# Designing a minibinder for a Sel1 repeat protein

This site on the Sel1 repeat protein from Eggerthia catenaformis poses a problem of mixed chemistry. Its helices and loops place aromatic rings and other hydrophobic side chains next to charged groups and exposed backbone. A binder must cover the oily surface while supplying partners for the polar atoms it cuts off from water.

Target sequence: MGKISADVKKMLKQFDHNEKEVMLTLGYAYWNGEGINKSKTKAIEVWTKGSELGDGECSYHLGELYEKGLIVDMSANKARTFYQASASQGYLEGIYKTGYCFEYGFGVYKDLEKAADYYKKAARMGSQKAKDALLRLDISIS

The starting design is a helical minibinder of 63 residues: VTDEELREAENVVEWYAPRLTPGAQRFLLDAAARGKEAGELTPEVMDRIVNEALRLNREEEAQ

Folding the sequences together gives this model.
Amino acid sequence: MGKISADVKKMLKQFDHNEKEVMLTLGYAYWNGEGINKSKTKAIEVWTKGSELGDGECSYHLGELYEKGLIVDMSANKARTFYQASASQGYLEGIYKTGYCFEYGFGVYKDLEKAADYYKKAARMGSQKAKDALLRLDISIS
Amino acid sequence: VTDEELREAENVVEWYAPRLTPGAQRFLLDAAARGKEAGELTPEVMDRIVNEALRLNREEEAQ
């Protein structure tokens, strides 16, 4: 049935008041139909607002949607743009993924210097994936 | 099609091809090669080719 759970009702009020912290979770509730009718379109709208408010994890998920072509048509440029926004918003996986985009030229021209810069930042923040990438590229972490 | 656009499109092929089922991969590589030969492999064309490859990939995985 299409009833909205108490938890989701609270999140909808927080969404109406532009509370960034709820956007990731409310997006998942719509995406999975947890306590509200499933709507992947509304999940994307919520995560888009989260991204605009500076939530790096929301931006990261939007990047994944455009990379995989889920619900939206795939766009390498949009995927990379959202990953880069995620990185600028301080989300560790977004910083790593942006380095990965530059390493392989995904949605941008390949640029190993920029890739290394992003990987060094992510590695200093504790990303093992970034440390592994620097080792693969034979680049010192410093 | 500029040299930069072609390189970007080819990087996108290299990104997706190893992640695809064999049939979807074959489609991606063939369509990209045809687009390159025709001089029409812009990033926009490449995105359309990849979207079709991803659709085929999901169909093959669902079987």
């Amino acid at each position: 049935m299409g009833k909205i759970s108490a938890d989701v009702k609270k999140m909808l009020k927080q969404f109406d008041h532009n509370e960034k912290e709820v956007m990731l979770t409310l997006g998942y509730a719509y995406w999975n139909g947890e306590g509200i009718n499933k709507s992947k379109t509304k999940a994307i709208e919520v995560w888009t607002k989260g991204s605009e408010l500076g939530d790096g994890e929301c931006s990261y998920h939007l990047g994944e949607l455009y990379e995989k072509g889920l619900i939206v048509d795939m766009s390498a440029n949009k995927a990379r743009t959202f990953y880069q926004a995620s990185a600028s918003q301080g989300y560790l996986e977004g910083i790593y993924k942006t380095g990965y985009c530059f390493e392989y030229g995904f949605g941008v021209y390949k640029d190993l210097e920029k890739a290394a810069d992003y990987y060094k930042k992510a590695a200093r923040m504790g990303s093992q994936k970034a440390k592994d990438a620097l080792l693969r590229l034979d680049i010192s972490i410093s | 099609v500029t040299d930069e656009e072609l390189r970007e499109a080819e990087n996108v092929v290299e990104w997706y091809a190893p992640r695809l089922t064999p049939g979807a991969q074959r489609f991606l590589l063939d369509a990209a090669a045809r687009g390159k030969e025709a001089g029409e492999l812009t990033p926009e064309v490449m995105d359309r080719i990849v979207n079709e490859a991803l659709r085929l990939n999901r169909e093959e995985e669902a079987q």

All structures and binding effects described here come from computation, and none has been measured in a laboratory. Each candidate carries one mutation and is compared with the reference, the best design up to that point.

## The contact faces of helices 1 and 3

E8R, in the binder's helix 1, is predicted to be tolerated, with no clear gain. The glutamate only grazes the target loop at G105, G107, V108 and Y109, whereas arginine rests against Y109. Neither the added contact nor the reversed charge makes an evident difference, so E8 stays.

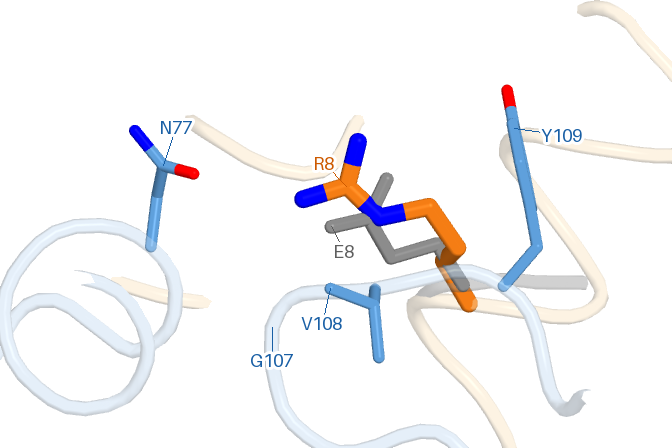
E8R beside target G107, V108 and Y109, with the old side chain gray, the new one orange and the target's residues blue. Each close-up shows one of several predicted models, with close polar atoms joined by dashes; a bond that most other predictions lack is treated as absent in the text.

N51A, in helix 3, is predicted to weaken binding. The asparagine lies against target D73 and M74 and hydrogen-bonds to the backbone of M74. Alanine's methyl group cannot form that bond, and the candidate has no reliable placement on the target. Losing the bond, the surrounding contact or both may be responsible. N51 is retained.

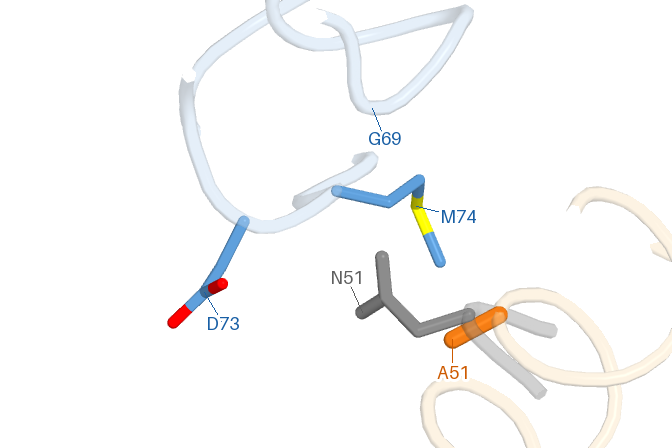
N51A with target G69, D73 and M74.

In helix 1, Y16R is expected to hurt. Tyrosine does a double job, fitting its ring against target M74 and F106 while hydrogen-bonding to the backbone of target E67. With arginine, the binder's position becomes uncertain. A flexible, charged side chain is probably a poor substitute for a ring beside these hydrophobic residues, and the reference keeps Y16.

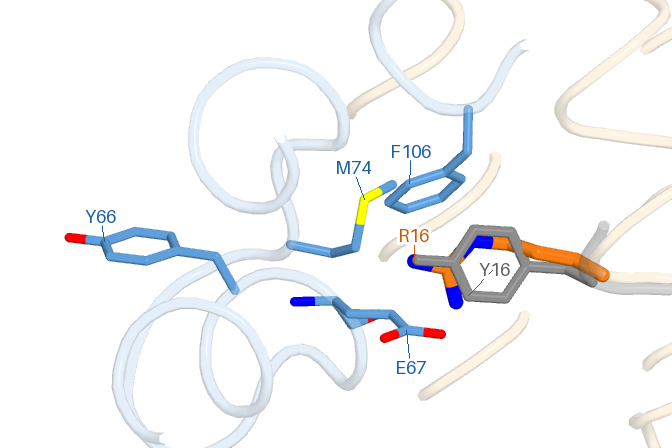
Y16R, laid onto the earlier design's pose, with target Y66, E67, M74 and F106.

The candidate carrying E8N is level with the reference by the score. Asparagine gives up the glutamate's faint contacts with the target loop and makes no lasting ones of its own. This suggests that E8 contributes little, although it remains in place.

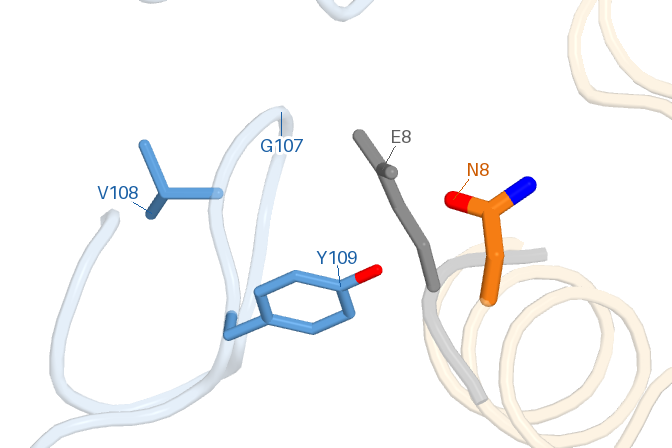
E8N near target G107, V108 and Y109.

N11D, one turn along helix 1, is predicted to leave binding about the same. Asparagine touches target Y104 and G105, while aspartate keeps only G105. Elsewhere, binder R7 comes to rest on target Y109, which may offset the loss. The mutation is not carried forward.

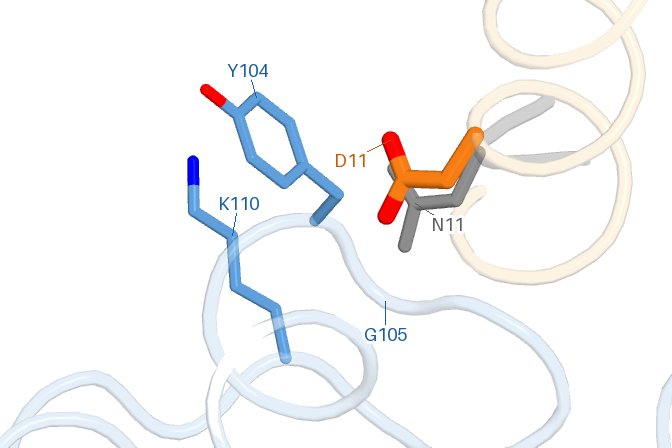
N11D with target Y104, G105 and K110.

D47T, in helix 3, is predicted to be damaging. The aspartate sits against target M74, but the threonine candidate yields no trustworthy arrangement of the complex. Threonine removes the charge and branches close to the backbone, a shape that helices tend to disfavor. Either change could matter, and D47 stays.

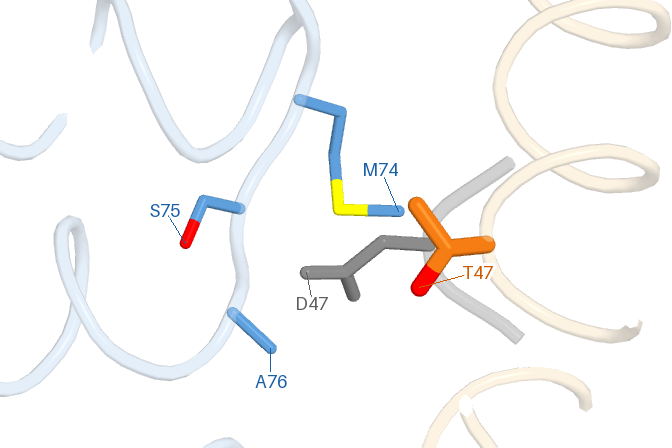
D47T beside target M74, S75 and A76.

## The aromatic patch and the interface edges

W15H, in helix 1, is predicted to strengthen binding. Tryptophan spreads across target E67, Y100, Y104 and F106 and hydrogen-bonds to E67. Histidine covers less surface, yet it keeps the E67 bond, stays against Y100 and F106, and adds a hydrogen bond to Y100. Its ring nitrogens can donate or accept hydrogen bonds, which plausibly suits a patch where a carboxylate and a hydroxyl lie among aromatic rings. This candidate becomes the reference.

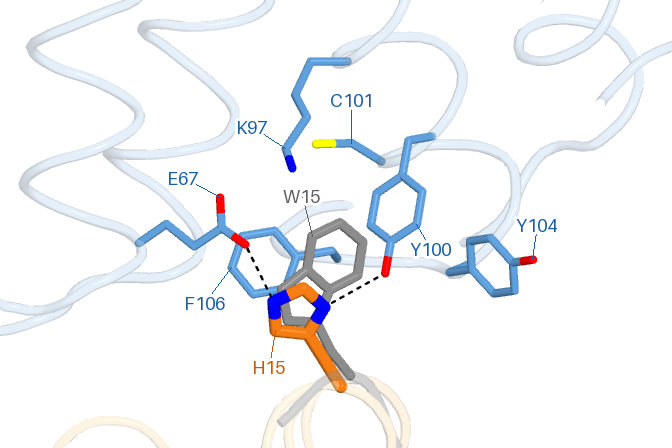
W15H among target E67, Y100, Y104 and F106.

R58Y, toward the end of helix 3, is expected neither to help nor to hurt. The arginine hydrogen-bonds to the backbone of target G69 in the starting design but only brushes that residue in the present reference. Tyrosine bonds to the backbone of target K68 and leans on L70. These new contacts bring no clear benefit, so R58 is kept.

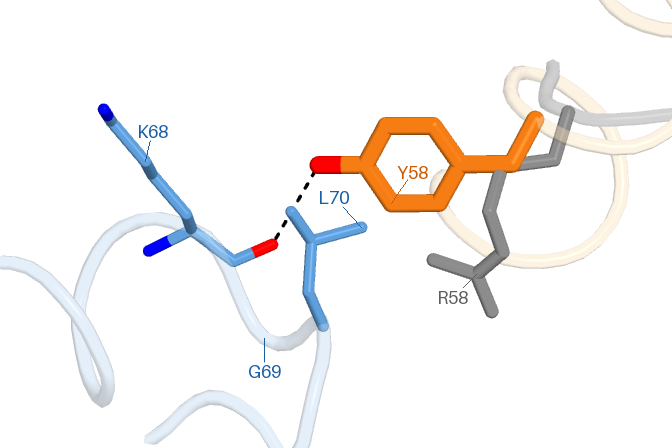
R58Y with target K68, G69 and L70.

Near the start of helix 1, E4D is predicted to be tolerated without improving the design. Glutamate and the shorter aspartate both lie against target Y109, so this contact appears to allow some variation in reach. The reference retains E4.

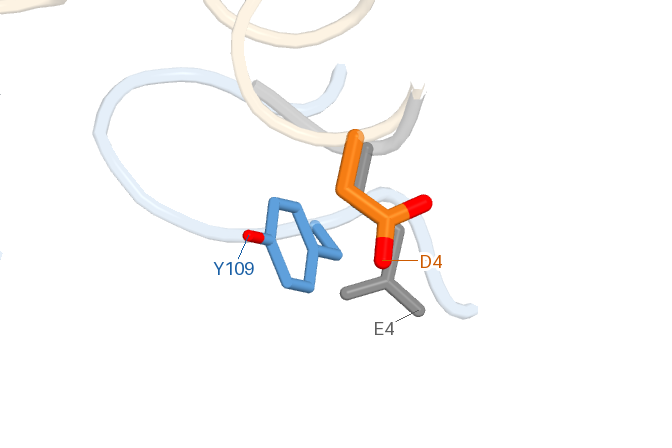
E4D beside target Y109.

## Around the target's M74 and E67

D47R is predicted to weaken binding sharply. It replaces the short acid next to target M74 with a long, positively charged side chain, and the binder can no longer be placed with confidence. Both size and charge change, so their effects cannot be separated. D47 stays.

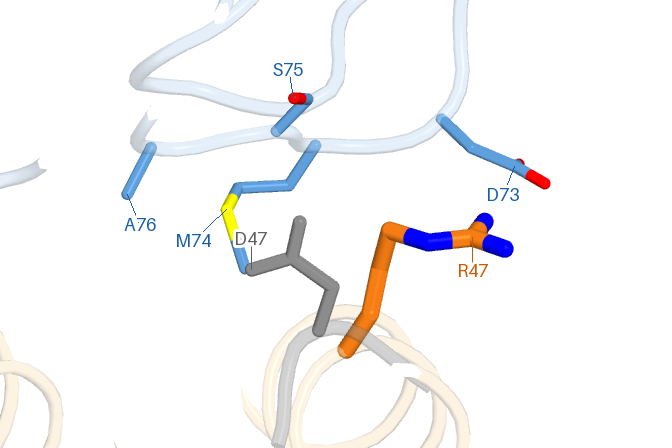
D47R with target D73, M74, S75 and A76.

L54K, also in helix 3, is far inferior by the score. Leucine makes a hydrophobic contact with target M74, whereas lysine leaves the binding geometry unresolved. Bringing a charge to that contact probably carries a cost in lost hydration, and lysine also lacks leucine's branched shape. The mutation is dropped.

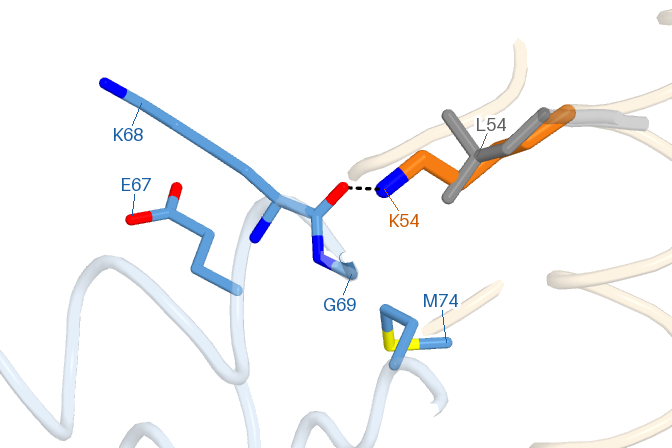
L54K near target E67, K68, G69 and M74.

Back in helix 1, H15Y is expected to hurt. Tyrosine still hydrogen-bonds to target E67 and touches Y100 and F106, and it also presses against E67, but the hydrogen bond to Y100 disappears. Tryptophan lacks that bond too, which supports the inference that histidine's compact polar fit matters more than ring size. H15 remains.

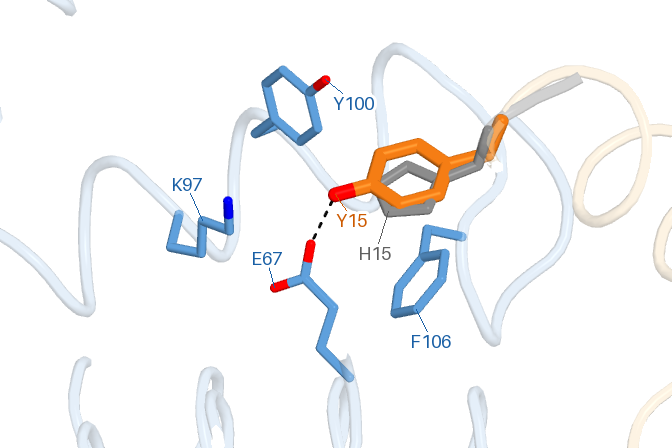
H15Y with target E67, K97, Y100 and F106.

L54T is predicted to be severely damaging. The leucine contact with target M74 gives way to a complex too uncertain to interpret. Threonine is uncharged, so charge cannot be the whole story at this position. Being shorter and more polar, it may fail to cover the methionine as leucine does. L54 is kept.

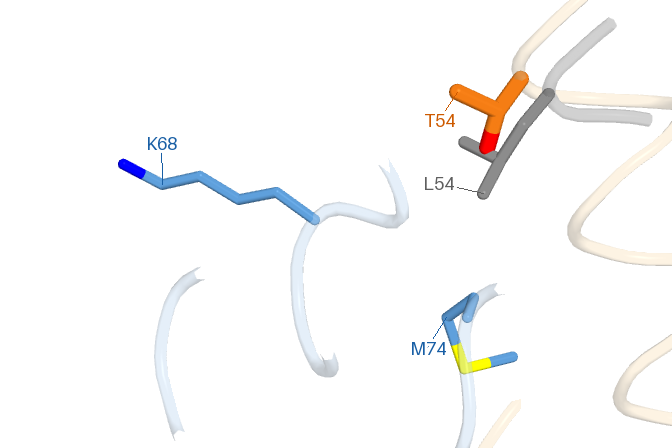
L54T beside target K68 and M74.

M46A, in helix 3, is predicted to be advantageous. Neither methionine nor alanine makes sustained contact with the target, so the contacts do not explain the gain. Alanine favors helices and might alter how the binder's own helices settle together, but that is conjecture. The candidate becomes the reference, now carrying W15H and M46A.

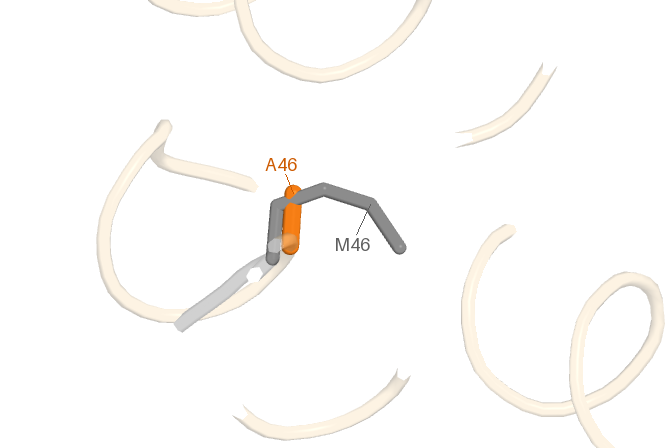
M46A in the binder, with no target residue close enough to be drawn.

## The loops bearing Y109 and M74

With E4N, predicted binding is essentially unchanged. Asparagine lies against target Y109 just as glutamate does. Together with E4D, this suggests that neither the full length nor the negative charge of glutamate is essential here. E4 stays in the reference.

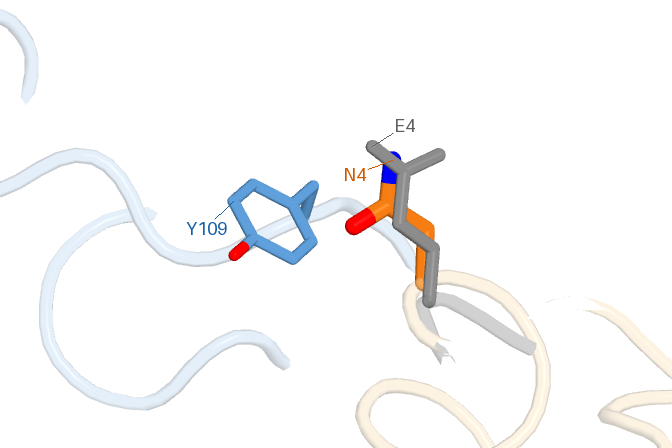
E4N next to target Y109.

D47E is expected to hurt badly. Glutamate preserves the aspartate's contact with target M74 and adds a hydrogen bond to the backbone of target A76. Elsewhere, binder E4 gains a hydrogen bond to target Y109, and binder R58 gains one to the backbone of target G69. These contacts do not account for the outcome, a reminder that added hydrogen bonds need not mean a better design. The mutation is not adopted.

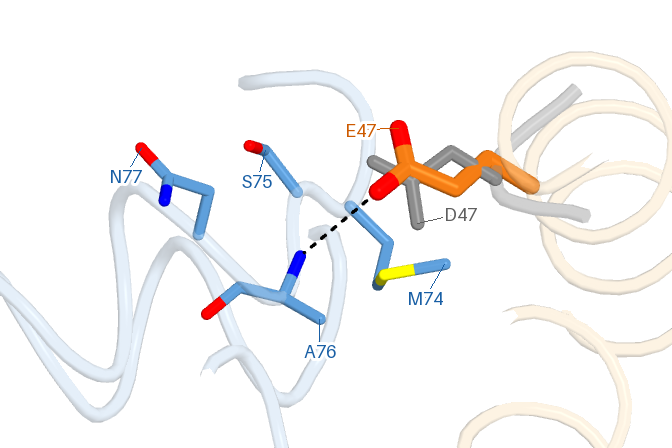
D47E with target M74, S75, A76 and N77.

L54W is predicted to weaken binding greatly. Leucine fits against target M74, but with tryptophan no dependable model of the complex emerges. The large ring is hydrophobic, so oiliness alone seems insufficient. Taken with lysine and threonine, the result points to a need for a nonpolar side chain of about leucine's size and shape. L54 remains.

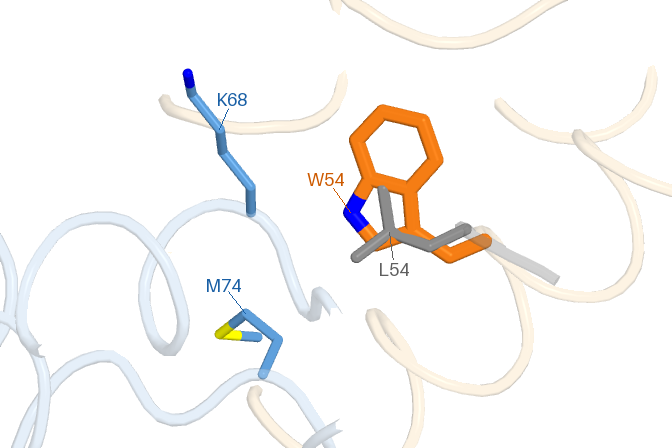
L54W near target K68 and M74.

E8L, in helix 1, is superior by the score. Where glutamate only skims target G107 and V108, leucine settles against V108 and Y109, and binder N11 gains a hydrogen bond to the backbone of target G105. A branched hydrocarbon is a natural partner for a valine and a tyrosine ring. Arginine and asparagine also remove the negative charge, without benefit in an earlier reference, so hydrophobic fit is the likelier explanation. E8L joins the reference.

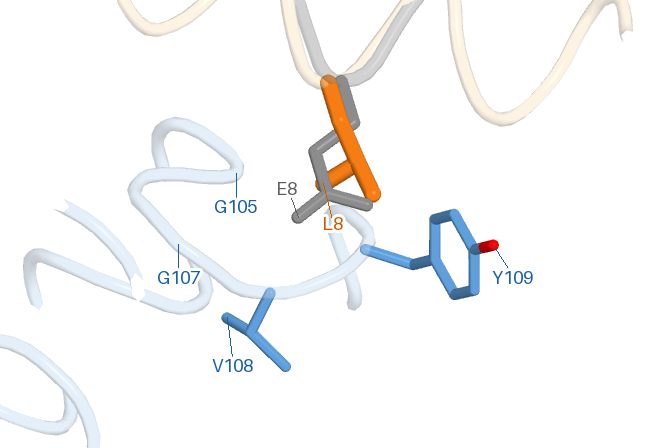
E8L with target G105, G107, V108 and Y109.

D47E, now made in the reference containing L8, is predicted to be damaging. Aspartate touches target M74, while glutamate also reaches S75 and hydrogen-bonds to the backbone of A76. Binder V12, however, loses its contact with target A76. That loss may contribute, though it does not accompany the larger penalty of the earlier D47E candidate. Since the charge is unchanged, side-chain length appears to matter. D47 is retained.

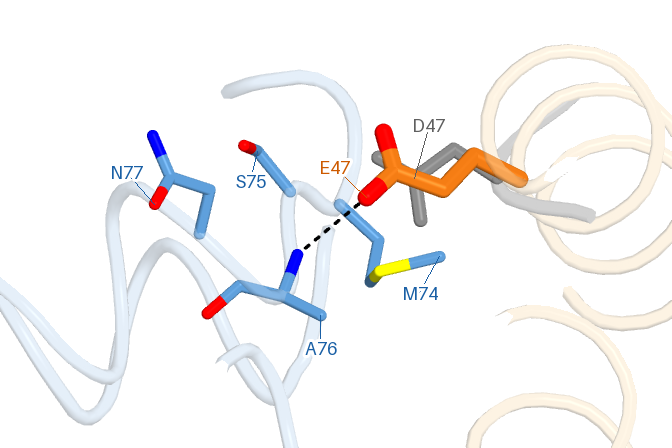
D47E beside target M74, S75, A76 and N77.

## The interface as a whole

The best design combines E8L, W15H and M46A and is far superior to the starting design by the score. Its interface is predicted with confidence.

Final sequence: VTDEELRLAENVVEHYAPRLTPGAQRFLLDAAARGKEAGELTPEVADRIVNEALRLNREEEAQ

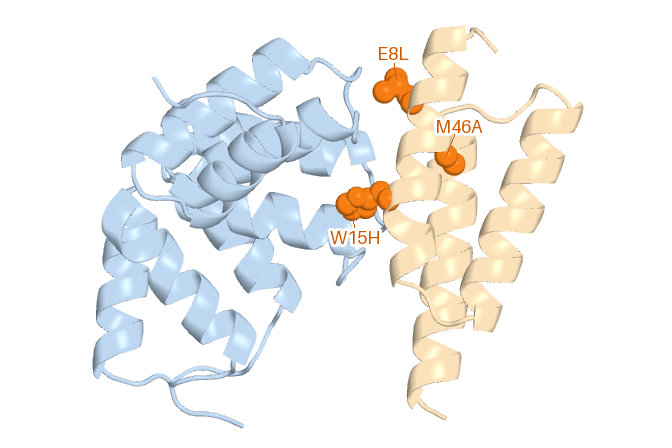
The whole final complex, with the target pale blue, the binder pale orange and the side chains changed by E8L, W15H and M46A as orange spheres.

The predictions favor a binder that surrounds target M74 with D47, V50, N51 and L54 from helix 3 and Y16 from helix 1. Position 54 calls for a medium-sized aliphatic side chain, position 51 for one that can hydrogen-bond to the target backbone, and position 16 for a ring with a polar tip. At position 47, short aspartate outperforms every alternative tried. V50 is untested.

Along helix 1, the predictions favor a compact polar ring at position 15, where histidine bonds to target E67 and Y100, and a hydrophobic leucine at position 8 against target V108 and Y109. Binder R19 forms a salt bridge with target E67 and a hydrogen bond to Y100, and binder V12 touches target A76, though neither position is varied. Alanine is preferred to methionine at position 46, outside the direct contacts. Binder positions 4, 11 and 58 accept the mutations tried with little effect.

The changes to avoid, according to these predictions, are a charged, small polar or bulky residue at 54, threonine or a longer charged residue at 47, alanine at 51, arginine at 16 and a larger ring at 15. On this surface, matching each side chain's size and polarity to its surroundings appears to count for more than adding contacts.